Researcher: The target is glutaredoxin 2 from Cyanobacteriota: MKLTLYSKPGCHLCEGLQEKLEQIHTIELEIRDITTREDWFQAYQYEIPVLYLEETMLPRPSPRSTVQQLESMLQKYMSSNA

The starting binder is an antibody Fv: VH: QVQLQESGPGLVKPSETLSLTCTVSGFPVSKAPWHWVRQAPGKGLEWLGVIPKSGRTYYNTPFTSRLTISVDTSKNQFSLKLSSVTAADTAVYYCAREKDLALAHWGQGTLVTVSS VL: EIVLTQSPDFQSVTPKEKVTITCRASQSVVSFFHWYQQKPDQSPKLLIKHASTLLSGIPSRFSGSGSGTDFTLTINSLEAEDAATYYCQQDYDPPLTFGQGTKLEIK

Structure prediction before any mutation:
Amino acid sequence: MKLTLYSKPGCHLCEGLQEKLEQIHTIELEIRDITTREDWFQAYQYEIPVLYLEETMLPRPSPRSTVQQLESMLQKYMSSNA
Amino acid sequence: QVQLQESGPGLVKPSETLSLTCTVSGFPVSKAPWHWVRQAPGKGLEWLGVIPKSGRTYYNTPFTSRLTISVDTSKNQFSLKLSSVTAADTAVYYCAREKDLALAHWGQGTLVTVSS
Amino acid sequence: EIVLTQSPDFQSVTPKEKVTITCRASQSVVSFFHWYQQKPDQSPKLLIKHASTLLSGIPSRFSGSGSGTDFTLTINSLEAEDAATYYCQQDYDPPLTFGQGTKLEIK
Repeated sequence: MKLTLYSKPGCHLCEGLQEKLEQIHTIELEIRDITTREDWFQAYQYEIPVLYLEETMLPRPSPRSTVQQLESMLQKYMSSNA
Repeated sequence: QVQLQESGPGLVKPSETLSLTCTVSGFPVSKAPWHWVRQAPGKGLEWLGVIPKSGRTYYNTPFTSRLTISVDTSKNQFSLKLSSVTAADTAVYYCAREKDLALAHWGQGTLVTVSS
Repeated sequence: EIVLTQSPDFQSVTPKEKVTITCRASQSVVSFFHWYQQKPDQSPKLLIKHASTLLSGIPSRFSGSGSGTDFTLTINSLEAEDAATYYCQQDYDPPLTFGQGTKLEIK
């Protein structure tokens, strides 16, 4: 299953989240820089970081979420989509 | 046609809360980001904050502890509250609608004076 | 926070002349950048969005150019009605910021 992170250079919350997600090897992570597409910027500039599992928007994780907590959340959503 | 109209008291005492409402006509307040911008007499434009469609507000740094922006969808309005005001908060206050990333529609502005 | 610095702060100009106003950002804003006109006792009016896109109803004598950090508003053949204060604005990164303004007056 593909996980998409909408992000922007200099977004510290985005960078922290990306760093944790890169440690989760059971997912395919795609990073989308919203500054490269106007439609992404219009949709997400005030909302980043934004996560999608396939086409389903996930709740924003707490900045304090651990890698294990993120992985558990993702497994729950992956089970629901299966 | 989208129209915005600011309303609220023109005079506020120091240390009290400045409260303004923007009434929106011709467009659902739930369907766009809405901004507050102010301009002190003879000065430039200062962005105060935005309430996006998600409701997750973003405030300019000097105002994060004093500013609240909220939406009332039943009245098609959004509002500004600025607590603990001083003379430095005397300005014309504008509400504005974001469209295509730019502030495309503006209210006429309302002068708020902070004075004893 | 991204600082926008306009030049000049003030200019007195003759009708029919070309006017150039510059705006420099303290870091790249790509093209998430807009120009506004404000006449005395009026609300700001959006002129140009995304650095160079002229809004419907704005005279073709207005144009914008630039990307990254250096942006220019040009008024070709100035008209008397163009006497106003002009502001640049970025929305690349919150907080949204405006330049300090450029006041144009007609001689």

Where do they meet?

Modeller: On the target's loop residues K8, Q45, Y46 and E47 and helix residues T35, E38, F41 and Q42. Numbering is sequential along each chain, and residues without VH or VL belong to the target. All structures and binding effects here are predictions, so experiments might show otherwise.

Researcher: The first round is VL D91H, in CDR-L3, where the aspartate only grazes F41 and Q45. What happens?

Modeller: Computed binding goes up sharply, and this becomes the parent sequence, the design that further substitutions build on. The histidine hydrogen-bonds to Q45 and Y46, while VL H50 loses its hydrogen bond to E38. The new bonds may help, but the gain could come mainly from removing a poorly paired negative charge from the interface.

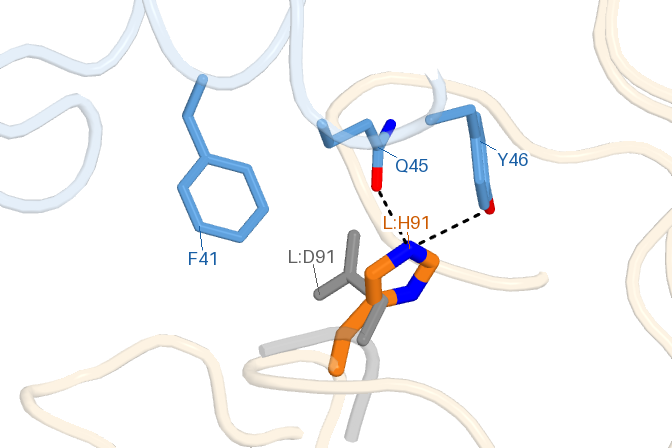
VL D91H, with the old side chain gray, the new one orange, and target residues F41, Q45 and Y46 blue. Throughout, dashed lines are the polar contacts of just the one model drawn; the text goes by what most predictions agree on, which may be fewer bonds.

Researcher: What about VH E98A with VL D93G? The CDR-H3 glutamate hydrogen-bonds to Q45 and Y46 and rests against Y46, and the CDR-L3 aspartate forms a salt bridge with K8.

Modeller: Predicted affinity decreases greatly, so neither is kept. No reliable bound arrangement emerges, leaving the new contacts unknown. Losing both sets of polar interactions is a plausible cause, though this round cannot divide the blame.

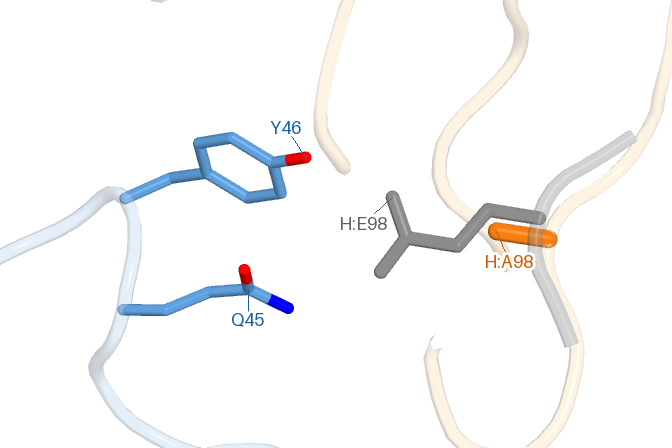
VH E98A beside target Q45 and Y46.

Researcher: VL P94L replaces a CDR-L3 proline that has only marginal contact with K8. How does it fare?

Modeller: It comes out ahead in the prediction and joins the parent sequence. The leucine lies against Y46, and VL H50 now rests on E38 and regains its hydrogen bond there. The benefit may owe more to freeing the loop from proline's backbone constraint than to leucine itself.

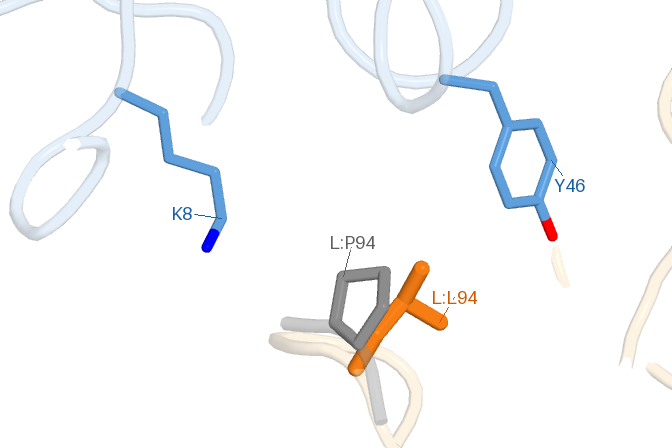
VL P94L with target K8 and Y46.

Researcher: And VL H50R, at that CDR-L2 histidine touching and hydrogen-bonding to E38?

Modeller: Computed binding holds steady, and the histidine stays. Arginine also lies against E38 and forms a salt bridge with it. Presumably the cost of shedding water offsets the added attraction.

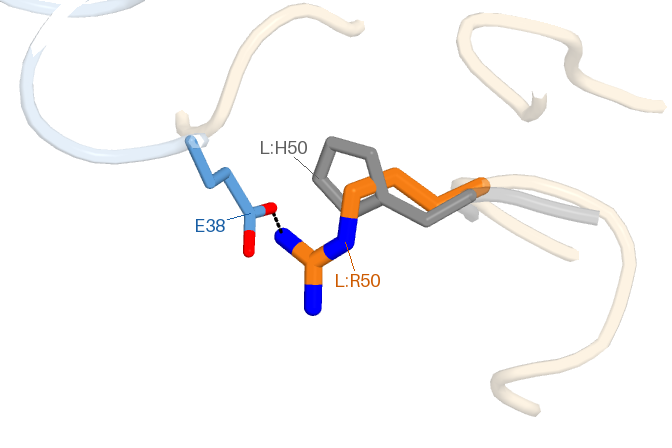
VL H50R next to target E38.

Researcher: VL L94T puts a smaller, polar residue where leucine meets Y46. What follows?

Modeller: Predicted affinity is essentially unchanged, and the parent sequence keeps leucine. Threonine hardly reaches Y46, which suggests that close packing from this position is dispensable.

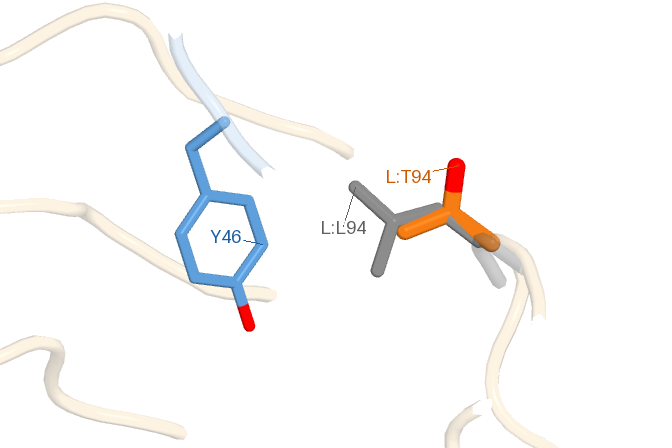
VL L94T near target Y46.

Researcher: The next round pairs VH Y58H with VL V30L. The CDR-H2 tyrosine sits against Y46 and hydrogen-bonds to its backbone, while the CDR-L1 valine just brushes T35.

Modeller: Predicted affinity increases, and both are carried forward. Each new residue makes much the same contacts as the old one. Elsewhere, VH R56 settles against E47, VH D100 approaches the similarly charged E38, and VL H50 loses its packing with E38. These shifts do not clearly explain the gain, and neither substitution can be credited alone.

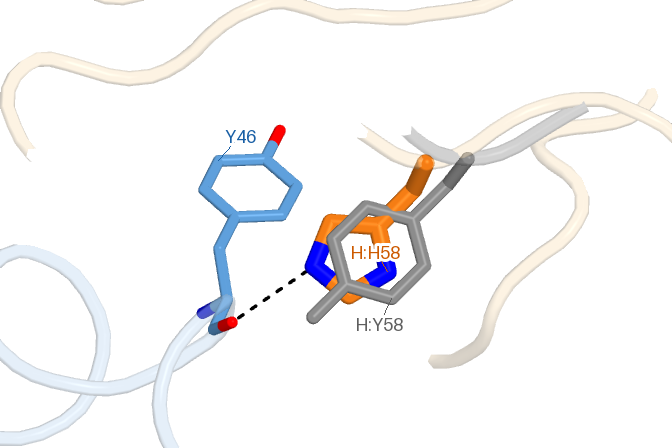
VH Y58H alongside target Y46.

Researcher: What does VL L55V do? That CDR-L2 leucine has no consistent contact with the target.

Modeller: The variant comes out level in the prediction and is set aside. Valine makes no lasting contact either, probably the reason size matters little here.

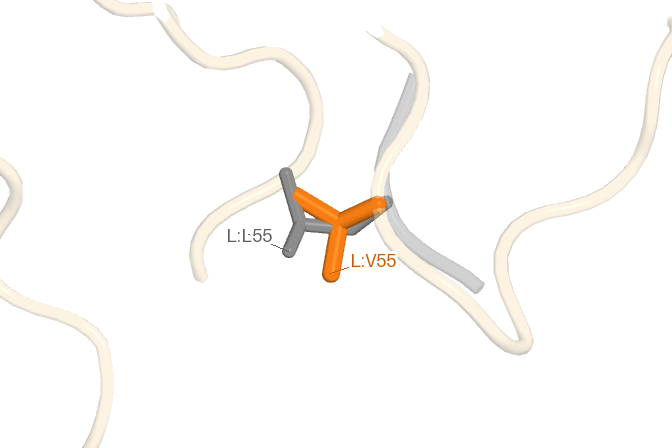
VL L55V, with no target residue near enough to show.

Researcher: Now take VH A104Q with VL H91N. The CDR-H3 alanine has no regular target partner, and the histidine hydrogen-bonds to Q45 and Y46.

Modeller: Computed binding stays about where it is, as does the parent sequence. The glutamine finds no partner, the asparagine only skims F41 and Q45, and VH D100 is no longer close to E38. Unless those other changes compensate, the histidine's hydrogen bonds seem unnecessary, and a neutral residue may be enough.

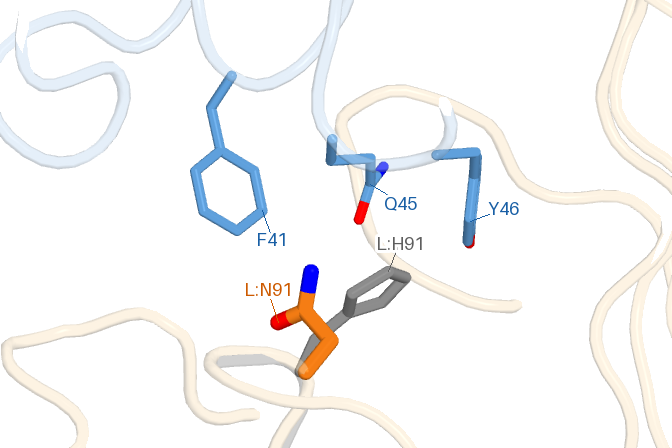
VL H91N among target F41, Q45 and Y46.

Researcher: How about VL L94M, swapping the leucine against Y46 for a more flexible side chain?

Modeller: There is no appreciable change in predicted affinity, so leucine remains. Methionine also leans on Y46. With leucine, threonine and methionine performing alike, simply replacing proline looks like what counts.

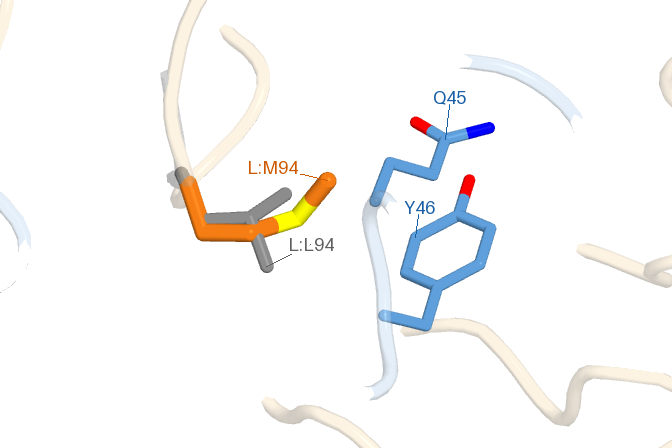
VL L94M with target Q45 and Y46.

Researcher: VH E98L changes the glutamate that touches Y46 and hydrogen-bonds to both it and Q45. What is the effect?

Modeller: Computed binding goes down steeply, and the glutamate is retained. Leucine still contacts Y46 but cannot make either hydrogen bond, although VH H35 gains one to Y46. The site appears to need the glutamate's hydrogen-bond acceptors, which hydrophobic bulk cannot replace.

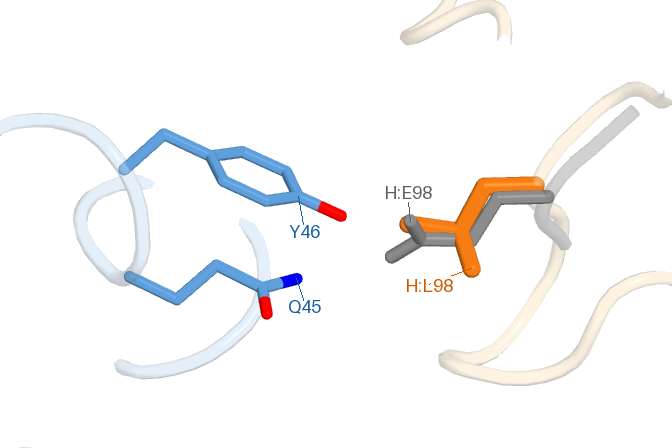
VH E98L facing target Q45 and Y46.

Researcher: And VL L30Q, where the leucine makes only glancing contact with T35?

Modeller: It ties with the parent sequence in the prediction and is not adopted. Glutamine adds a hydrogen bond to T35, which may merely replace bonds that both groups would make with water.

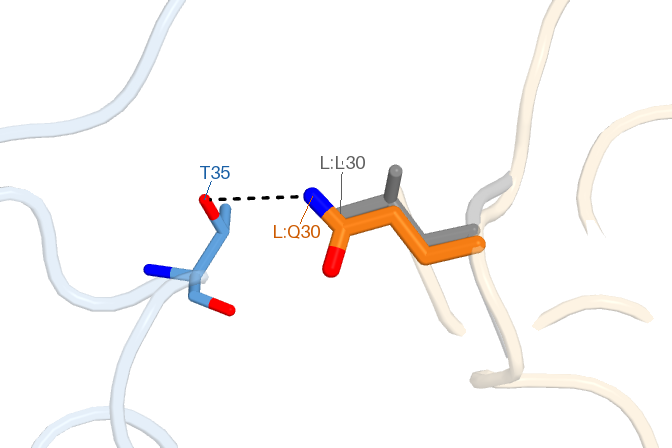
VL L30Q beside target T35.

Researcher: VL Y92M alters a CDR-L3 tyrosine that lies against K8 and T35 and has a backbone hydrogen bond with K8. Does that matter?

Modeller: Predicted affinity is about the same, so tyrosine stays. Methionine preserves the backbone bond and the T35 contact but loses the packing against K8, while VL L30 closes in on T35. The aromatic ring seems optional, perhaps because the hydrogen bond does not depend on it.

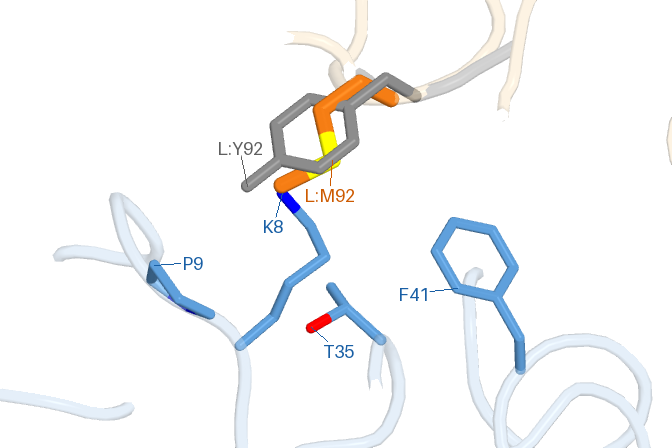
VL Y92M with target K8, P9, T35 and F41.

Researcher: What happens with VL F32Y plus VL H91D? The CDR-L1 phenylalanine contacts T35 and F41, and the histidine bonds to Q45 and Y46.

Modeller: The pair comes out behind in the prediction and is dropped. Tyrosine keeps both contacts and adds a hydrogen bond to the T35 backbone, while aspartate scarcely meets F41 and Q45. VH E98 loses its bond to Q45, VH R56 its packing against E47, and VH D100 its proximity to E38. Given the first round, the returning negative charge is the likelier cause, though the tyrosine's effect is not isolated.

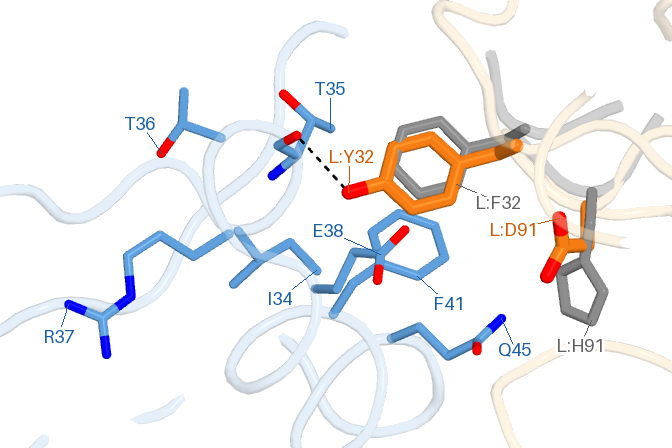
VL F32Y and VL H91D with nearby target residues, including T35, E38, F41 and Q45.

Researcher: This round combines VH P28S and VH P52A. The first proline, in CDR-H1, has no persistent target contact, and the second, in CDR-H2, rests on Y46.

Modeller: Computed binding hardly moves, and both prolines remain. Serine does not engage the target, and alanine still meets Y46, so a small nonpolar group apparently suffices there.

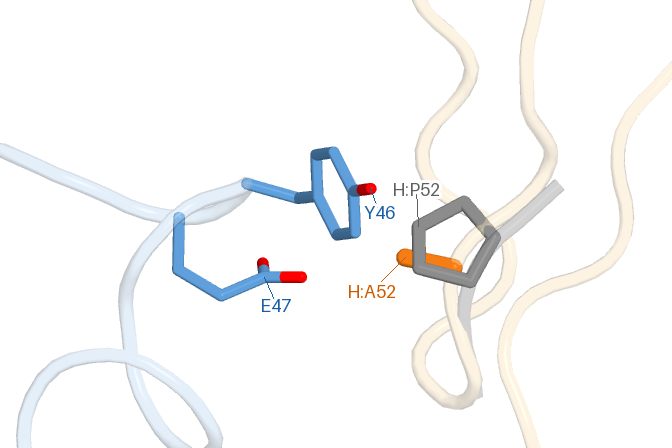
VH P52A near target Y46 and E47.

Researcher: What of VH R56E with VH E98V? The CDR-H2 arginine lies against E47 in a salt bridge, close to the positive R60. The glutamate touches Y46 and bonds to it and Q45.

Modeller: Predicted affinity decreases by a wide margin, leaving the parent sequence as it is. VH E56 pairs with R60 but sits near the negative E47. Valine makes little contact with Y46, and VH H35 gains a hydrogen bond to that tyrosine. Losing VH E98 could account for the drop by itself, so the charge reversal's effect is uncertain.

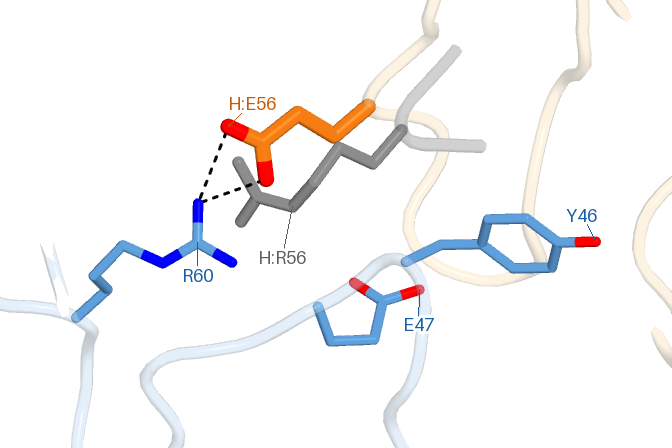
VH R56E with target Y46, E47 and R60.

Researcher: Which design is best overall?

Modeller: The one carrying VH Y58H, VL V30L, VL D91H and VL P94L. It comes out far ahead of the start in the prediction, with a confidently modelled interface.

Its sequence is: VH: QVQLQESGPGLVKPSETLSLTCTVSGFPVSKAPWHWVRQAPGKGLEWLGVIPKSGRTHYNTPFTSRLTISVDTSKNQFSLKLSSVTAADTAVYYCAREKDLALAHWGQGTLVTVSS VL: EIVLTQSPDFQSVTPKEKVTITCRASQSVLSFFHWYQQKPDQSPKLLIKHASTLLSGIPSRFSGSGSGTDFTLTINSLEAEDAATYYCQQHYDLPLTFGQGTKLEIK

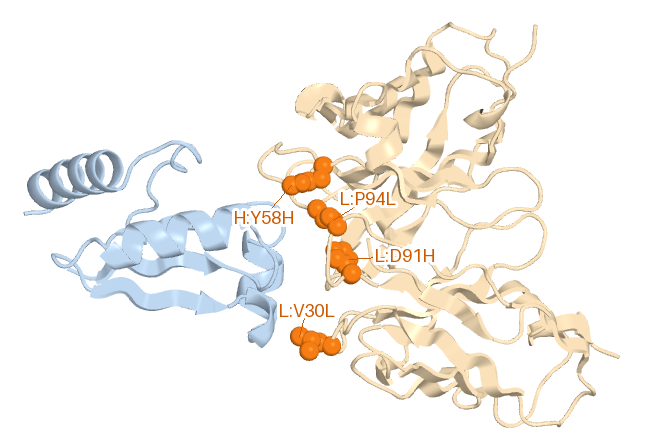
The whole final complex, with the target pale blue, the binder pale orange, and side chains that differ from the start as orange spheres.

Researcher: So what does this target want from a binder?

Modeller: The predictions favor surrounding Y46 with packing side chains while giving it and Q45 a hydrogen-bond acceptor. VH E98 supplies that acceptor and is the clearest requirement. VH P33, VH V50, VH P52, VH H58 and VL L94 provide the surround. VL position 91 does best with a neutral polar residue, histidine or apparently asparagine, and VL position 94 accepts leucine, methionine or threonine.

Around this center, the favored design sets hydrophobic VH L101 and VL F32 against F41, positive VH R56 against E47, and negative VL D93 against K8, though no round tests these individually. The predictions argue against a nonpolar residue at VH position 98, aspartate at VL position 91 and proline at VL position 94. An extra hydrogen bond to T35 or a salt bridge to E38 brings no evident gain in computed binding.